Sequence edits to a nanobody against a bacterial NIPSNAP domain-containing protein

The target is a bacterial NIPSNAP domain-containing protein, possibly represented by just one domain. The site spans helices, strands and loops, and the binder is a 120-residue nanobody. All structures and binding outcomes described here are computed, and none comes from an assay.

Target sequence: MAFYELRKYKIRRGKMNDWLKLMEGEIIPFQVSRGMVITASFRGENDDSVYIWMRRFNSEKERERLYKAVYEHPQWVNEIAPRVGKLIHREKIEVQRVIPTKKSTTQ

Starting binder sequence: EVQLVESGGGLVQPGGSLTLSCAASGSISNVYIMAWYRQAPGKKRELVAEILGKKPLAYMDSVKGRFTISRDNAKNSVYLQMNSLRAEDTAVYYCAAFSSDFSAGNTAHWGQGTLVTVSS

Here is the predicted structure of the unmutated complex.
Amino acid sequence: MAFYELRKYKIRRGKMNDWLKLMEGEIIPFQVSRGMVITASFRGENDDSVYIWMRRFNSEKERERLYKAVYEHPQWVNEIAPRVGKLIHREKIEVQRVIPTKKSTTQ
Amino acid sequence: EVQLVESGGGLVQPGGSLTLSCAASGSISNVYIMAWYRQAPGKKRELVAEILGKKPLAYMDSVKGRFTISRDNAKNSVYLQMNSLRAEDTAVYYCAAFSSDFSAGNTAHWGQGTLVTVSS
């Protein structure tokens, strides 16, 4: 059954623009190229530390496969991951798994 | 649930060395990144070093060249080799594990900490 990850990140002070450059220029295109479906990307309207994004998966098996394809890939391990920790507070990442309600415009 | 147990803290003189160890147990199959944080009295907890698989990702600027993070995947353990210790390194050191498979709440798991004191 399809589900979403709602992911909330806290961005290090002064790093939001650098984070968006990395996220939109490299992370999202890379994850999409490996088969991930990224359905939303938001920054805080009045809180420059808030970044929220969502991914959709058709099943837990698909999520596990795509996580392996992305997070074990040399491009992620060697090039992207070292820059992520410098821009976000990894210890403050929050993830919630959700499913669409019947009348949600996102299915 | 992931459980983390740190060891190896103690009293050491400036210029000395310590190795911190952290053993992970429980539901560790989804542990993605492991890290060391520290908290000095009156200060916020801060990242010291983090590692993804066998690859160190980041070091705090003040510890680069002195501290080395490593991971033994067979033992599900992460280590912090601390050399050329300074008084400013005095803190409680915390092991952290970040899981990739999380249904709600915070992805971080913490140990109880181990005290490192650098004093002449």
């Amino acid at each position: 059954m399809a589900f979403y990850e709602l992911r909330k990140y806290k961005i290090r002070r002064g790093k939001m623009n650098d984070w968006l450059k990395l996220m939109e220029g490299e992370i999202i295109p890379f994850q999409v190229s490996r088969g991930m479906v990224i359905t939303a990307s938001f920054r805080g309207e009045n809180d420059d530390s808030v970044y929220i994004w969502m991914r959709r998966f058709n099943s837990e098996k698909e999520r596990e496969r795509l996580y392996k394809a992305v997070y074990e890939h040399p491009q992620w391990v060697n090039e992207i991951a070292p820059r992520v920790g410098k821009l976000i507070h990894r210890e403050k990442i929050e993830v919630q798994r959700v499913i669409p309600t019947k009348k949600s415009t996102t299915q | 649930e992931v459980q983390l147990v740190e060891s190896g803290g103690g009293l050491v003189q400036p210029g000395g060395s310590l190795t911190l160890s952290c053993a992970a147990s429980g539901s560790i199959s989804n542990v993605y990144i492991m890290a060391w944080y520290r908290q000095a009295p009156g200060k916020k907890r801060e990242l010291v070093a983090e590692i993804l698989g066998k690859k160190p990702l980041a070091y705090m600027d003040s510890v680069k060249g002195r501290f080395t993070i490593s991971r033994d995947n067979a033992k599900n353990s992460v280590y912090l080799q601390m050399n050329s210790l300074r008084a400013e390194d005095t803190a409680v050191y915390y092991c952290a594990a970040f899981s990739s498979d999380f249904s709600a709440g915070n992805t971080a798991h913490w140990g109880q900490g181990t005290l490192v004191t650098v004093s002449s």

Numbering is sequential along each chain and follows no antibody scheme. Initially, binder E50 forms a salt bridge with target R90, against which binder I33 and F98 also pack. Binder Y37, F98 and W110 surround target E91. CDR2 rests on a helical stretch, while CDR3 makes backbone hydrogen bonds to a strand. Each design edits the parent sequence, meaning the best binder so far, and is compared with it.

The first design changes I to M at position 33 and K to Q at position 55; the binder is now predicted to bind less readily. M33 still meets target R90, while Q55 keeps target V77 but loses N78. That loss may matter, although neither edit is tested alone.

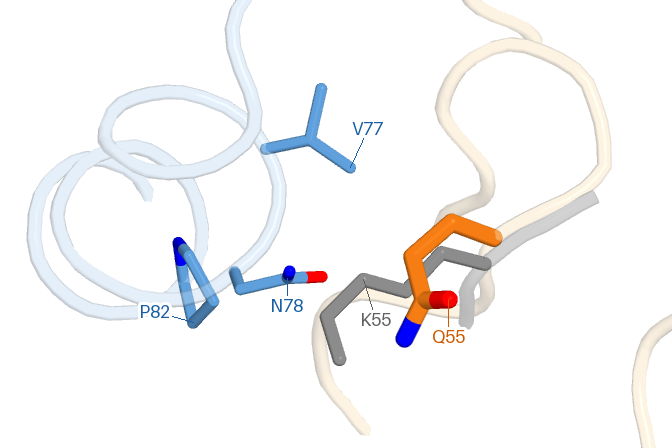
K to Q at position 55 near target V77, N78 and P82, with the old side chain gray, the new one orange and target residues blue. The close-ups each come from a single predicted structure, whose polar contacts are dashed; only those that persist from model to model count as bonds in the text.

With S to V at position 103 and T to N at position 107, predicted association seems to hold. Position 103 trades a backbone hydrogen bond to target R97 for packing against R63, and position 107 remains peripheral. Binder K55 also exchanges its packing for a hydrogen bond to the target N78 backbone. These trades may cancel, and the parent sequence stays.

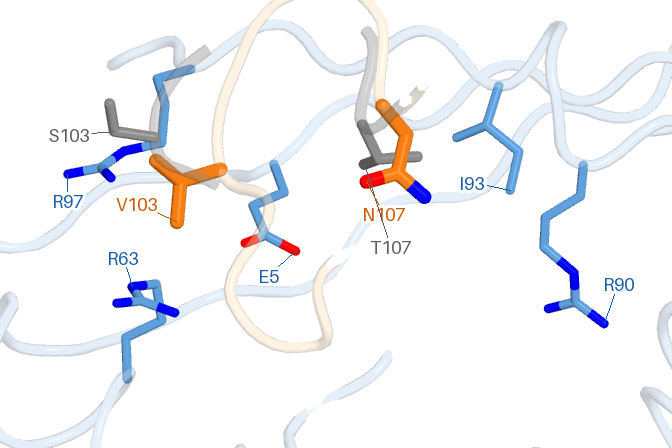
S to V at position 103 and T to N at position 107 near target R63, I93 and R97, with the old binder overlaid on the new pose.

Combining I to L at position 33, E to R at position 50 and F to R at position 102 is computed to be strongly unfavorable. No reliable binding geometry emerges. Replacing the acidic partner of target R90 with another positive charge is a plausible cause, though the other edits may contribute.

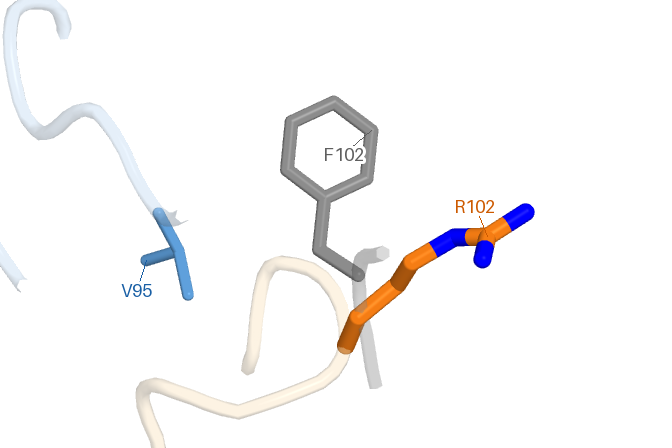
F to R at position 102 near target V95.

After E to W at position 50 alone, predicted binding deteriorates sharply, and the binder cannot be placed with confidence. Tryptophan is bulky and cannot reproduce the salt bridge with target R90, so either crowding or lost charge could be responsible.

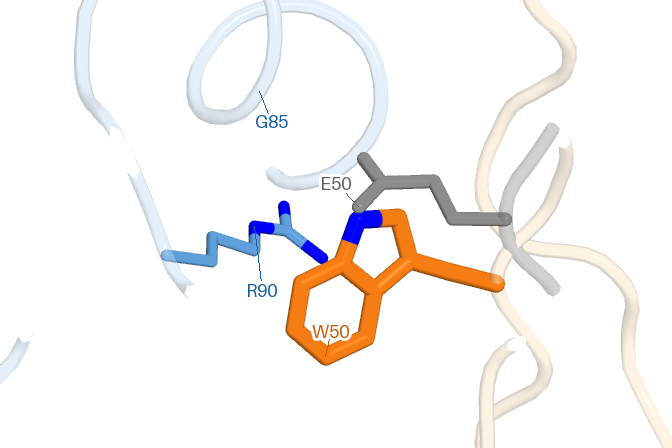
E to W at position 50 near target G85 and R90.

The design with E to I at position 50 is expected to bind far less strongly than the parent sequence. Its placement is again uncertain. Because a much smaller neutral side chain also fails, losing the charge pair with target R90 is a likelier explanation than bulk alone.

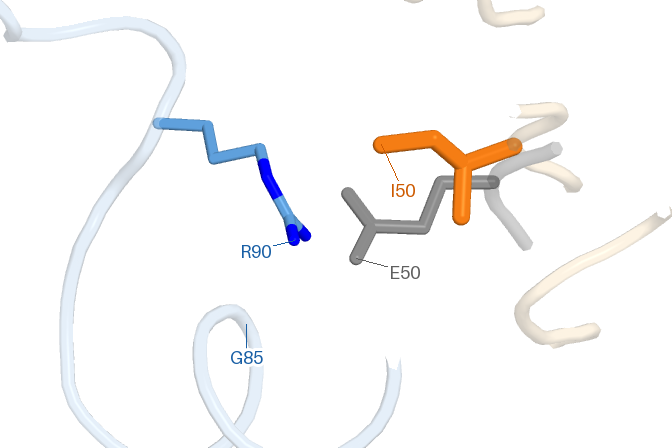
E to I at position 50 near target G85 and R90.

Against the parent sequence, a design with L to F at position 57, S to R at position 103 and G to R at position 105 is predicted to bind more weakly. The original residues pack against target A81 and P82 and hydrogen-bond to the R97 and V95 backbone. Larger side chains may crowd these surfaces, but no dependable structure is available to show it.

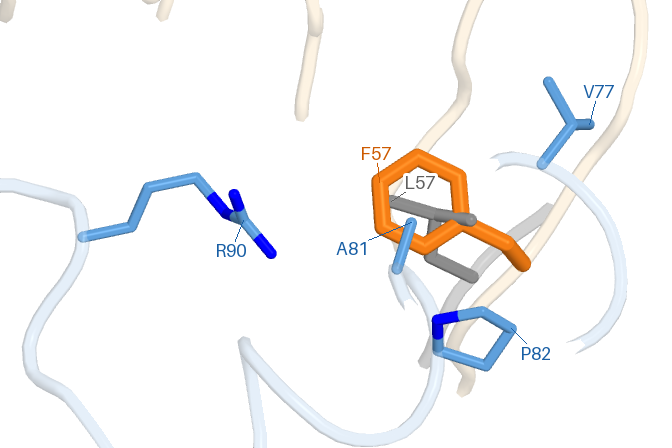
L to F at position 57 near target V77, A81 and P82.

Given L to D at position 57 and G to A at position 105, the binder is expected to bind less readily. D57 keeps target P82 but loses A81, and A105 lacks glycine's backbone hydrogen bond to target V95. The binder shifts, and its K55 leaves target V77 and N78. A carboxylate probably suits this nonpolar patch poorly, although the effects of the edits cannot be separated.

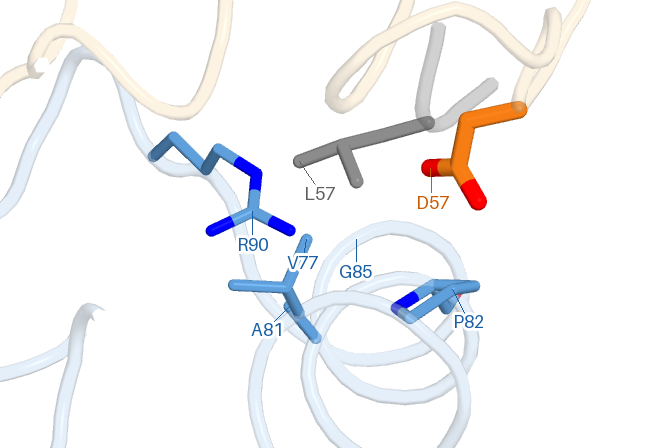
L to D at position 57 near target V77, A81 and P82.

With S to A at position 103, modelled association appears unchanged, and the edit is not kept. The backbone hydrogen bond to target R97 disappears, and alanine only grazes V95. As with valine here, that bond seems dispensable.

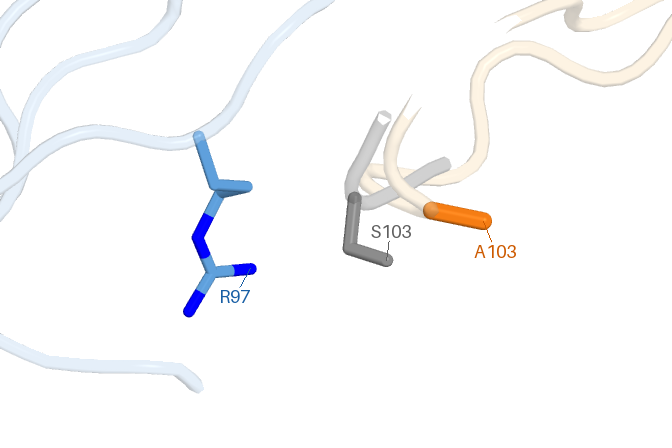
S to A at position 103 near target R97.

The edit V to I at position 31, in CDR1, is computed to be favorable and enters the parent sequence. Neither residue contacts the target consistently. Binder F102 gains packing against target V95, but it also does so in earlier designs that bring no improvement, so the contacts do not explain the gain.

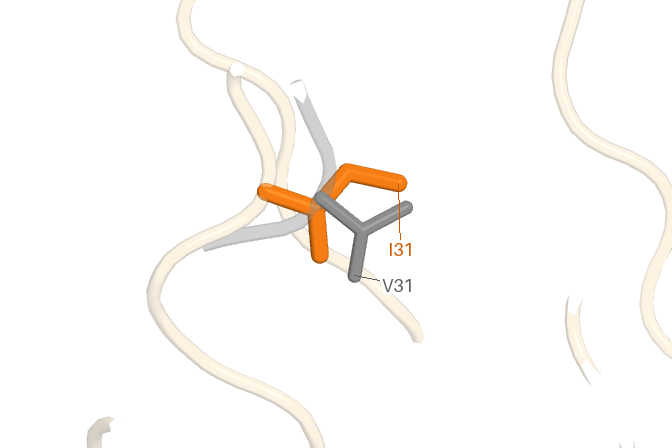
V to I at position 31, with no target residue close enough to be drawn.

After N to S at position 30, predicted binding remains comparable. Asparagine's hydrogen bond to target R63 gives way to marginal contact with E72, suggesting that the bond contributes little. The parent sequence retains N30.

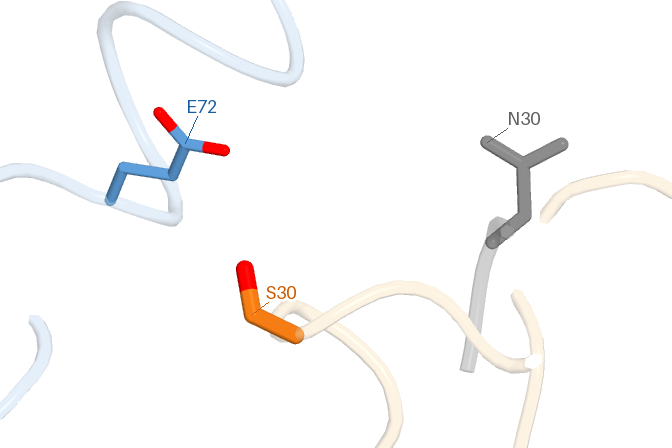
N to S at position 30 near target E72, with the old binder overlaid on the new pose.

The design with K to L at position 55 and F to D at position 98 is expected to bind far less strongly than the parent sequence. L55 only brushes target V77, and D98 loses the ring's packing against target R90 and E91. The binder shifts, and CDR3 loses contacts with target Y67 and V95. Removing an aromatic surface and placing an acid near E91 may both be costly, though position 55 could share the blame.

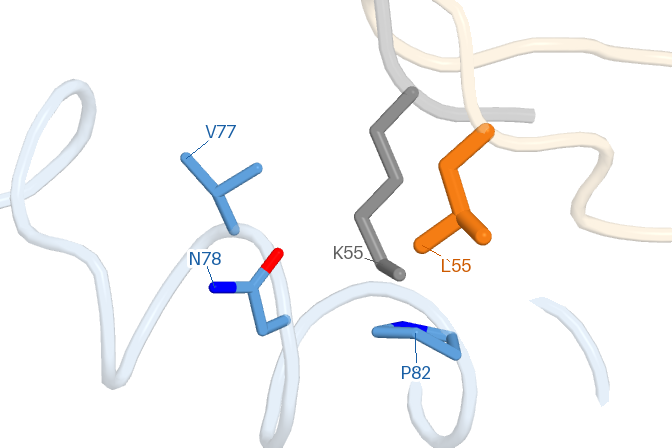
K to L at position 55 near target V77, N78 and P82.

Relative to the parent sequence, N to Q at position 30, E to H at position 50 and F to P at position 102 give much weaker predicted binding. No trustworthy arrangement is found. The acidic partner of target R90 is again missing, and proline may distort CDR3 where phenylalanine lay against target E5 and V95.

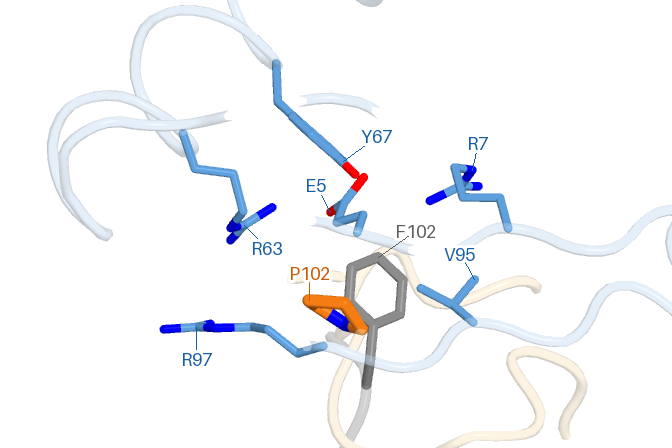
F to P at position 102 near target E5, V95 and R97.

Carrying N to Y at position 30, K to Y at position 55 and L to M at position 57, the binder is predicted to bind much less readily. The original residues meet target R63, V77, N78, A81 and P82, all helical. The tyrosines may be too bulky there, but the new complex is too uncertain to identify a cause.

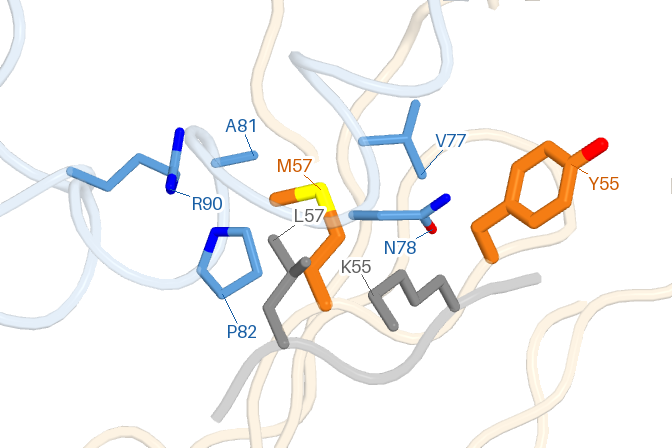
L to M at position 57 and K to Y at position 55 near target V77, N78, A81 and P82.

With Y to D at position 32 and T to F at position 107, modelled association improves, and both edits are carried forward. F107 replaces threonine's hydrogen bond to the target I93 backbone with packing across I93 and V95, a nonpolar surface suited to a ring. D32 gives up tyrosine's contacts with target Y71 and E72, while binder I31 now meets both, along with Y67. The new packing presumably outweighs the losses, which include the hydrogen bond from binder G105 to target V95, but neither edit can be credited alone.

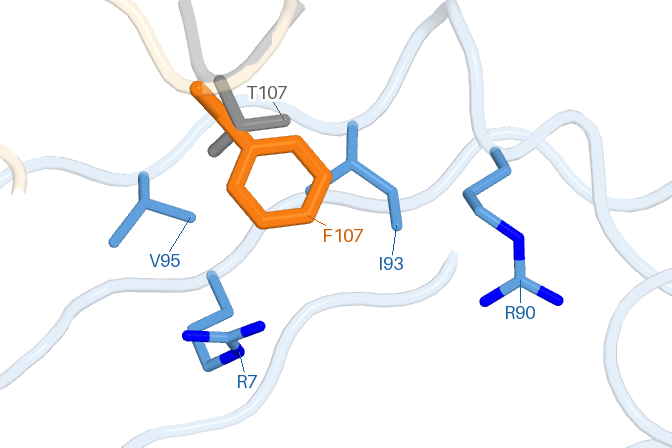
T to F at position 107 near target R7, R90, I93 and V95.

Together, A to N at position 58, D to F at position 101 and F to K at position 102 are computed to be favorable, and all join the parent sequence. Where alanine had no lasting contact, N58 hydrogen-bonds to the target P82 backbone and packs against P82 and K86. F101, replacing an unengaged aspartate, only skims target R63. Position 102 leaves target E5, V95 and R97 for E60, whose charge may suit lysine, although no salt bridge is seen. The individual contributions are unresolved.

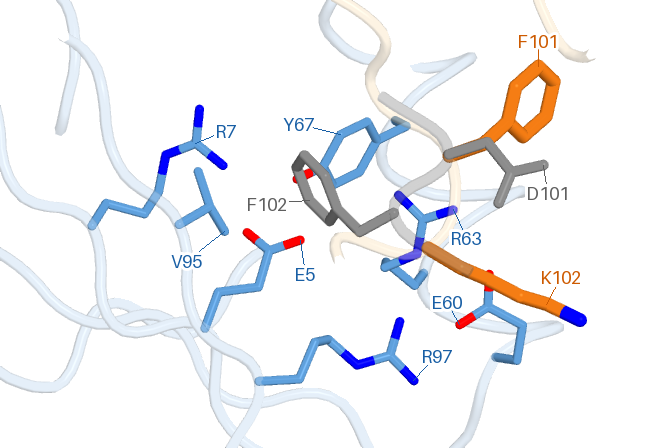
F to K at position 102 and D to F at position 101 near target E5, E60, R63 and V95.

After F to K at position 107, predicted binding deteriorates greatly. Lysine loses the packing against target I93 and V95, and the binder shifts. Its I31 leaves target Y67, Y71 and E72, and new contacts from F101 to target Y71 and W76 evidently do not compensate. This isolated edit suggests that the ring helps hold the whole binder in place.

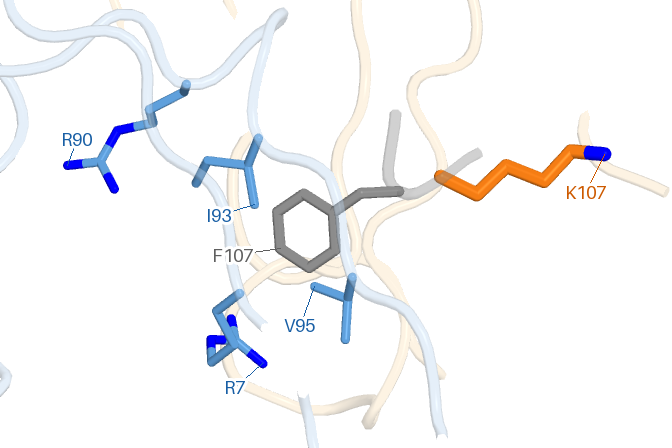
F to K at position 107 near target R7, R90, I93 and V95.

The best design overall combines V to I at position 31, Y to D at position 32, A to N at position 58, D to F at position 101, F to K at position 102 and T to F at position 107. It is predicted to bind far better than the starting design, with a confidently modelled interface.

Final binder sequence: EVQLVESGGGLVQPGGSLTLSCAASGSISNIDIMAWYRQAPGKKRELVAEILGKKPLNYMDSVKGRFTISRDNAKNSVYLQMNSLRAEDTAVYYCAAFSSFKSAGNFAHWGQGTLVTVSS

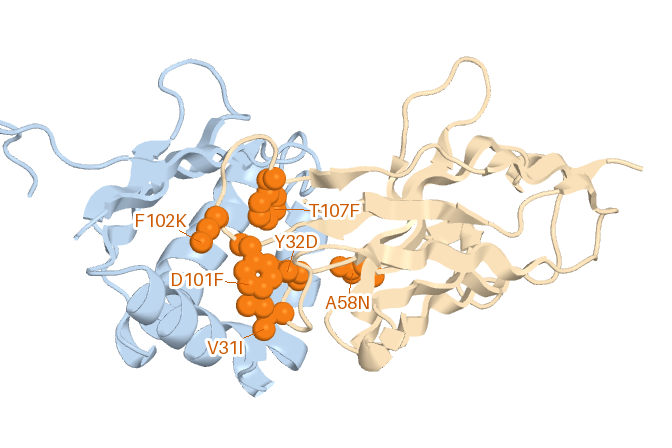
The final complex, with the target pale blue, the binder pale orange and side chains that differ from the start as orange spheres.

The predictions favor a binder centered on target R90 and E91, with glutamate at position 50 for the salt bridge, I33 alongside, and aromatic residues at positions 37, 98 and 110. They also favor nonpolar packing around this center: phenylalanine at 107 on target I93 and V95, isoleucine at 31 against target Y67 and Y71, and leucines at 52 and 57 on target V77, A81 and P82. Asparagine at 58 and lysine at 102 are supported only as part of a combination, while positions 30 and 103 tolerate the small substitutions tried. The clearest things to avoid are removing the acid at 50 and placing lysine at 107. Acids at 57 or 98 and replacements of K55 also appear unfavorable, though only on the evidence of combined edits.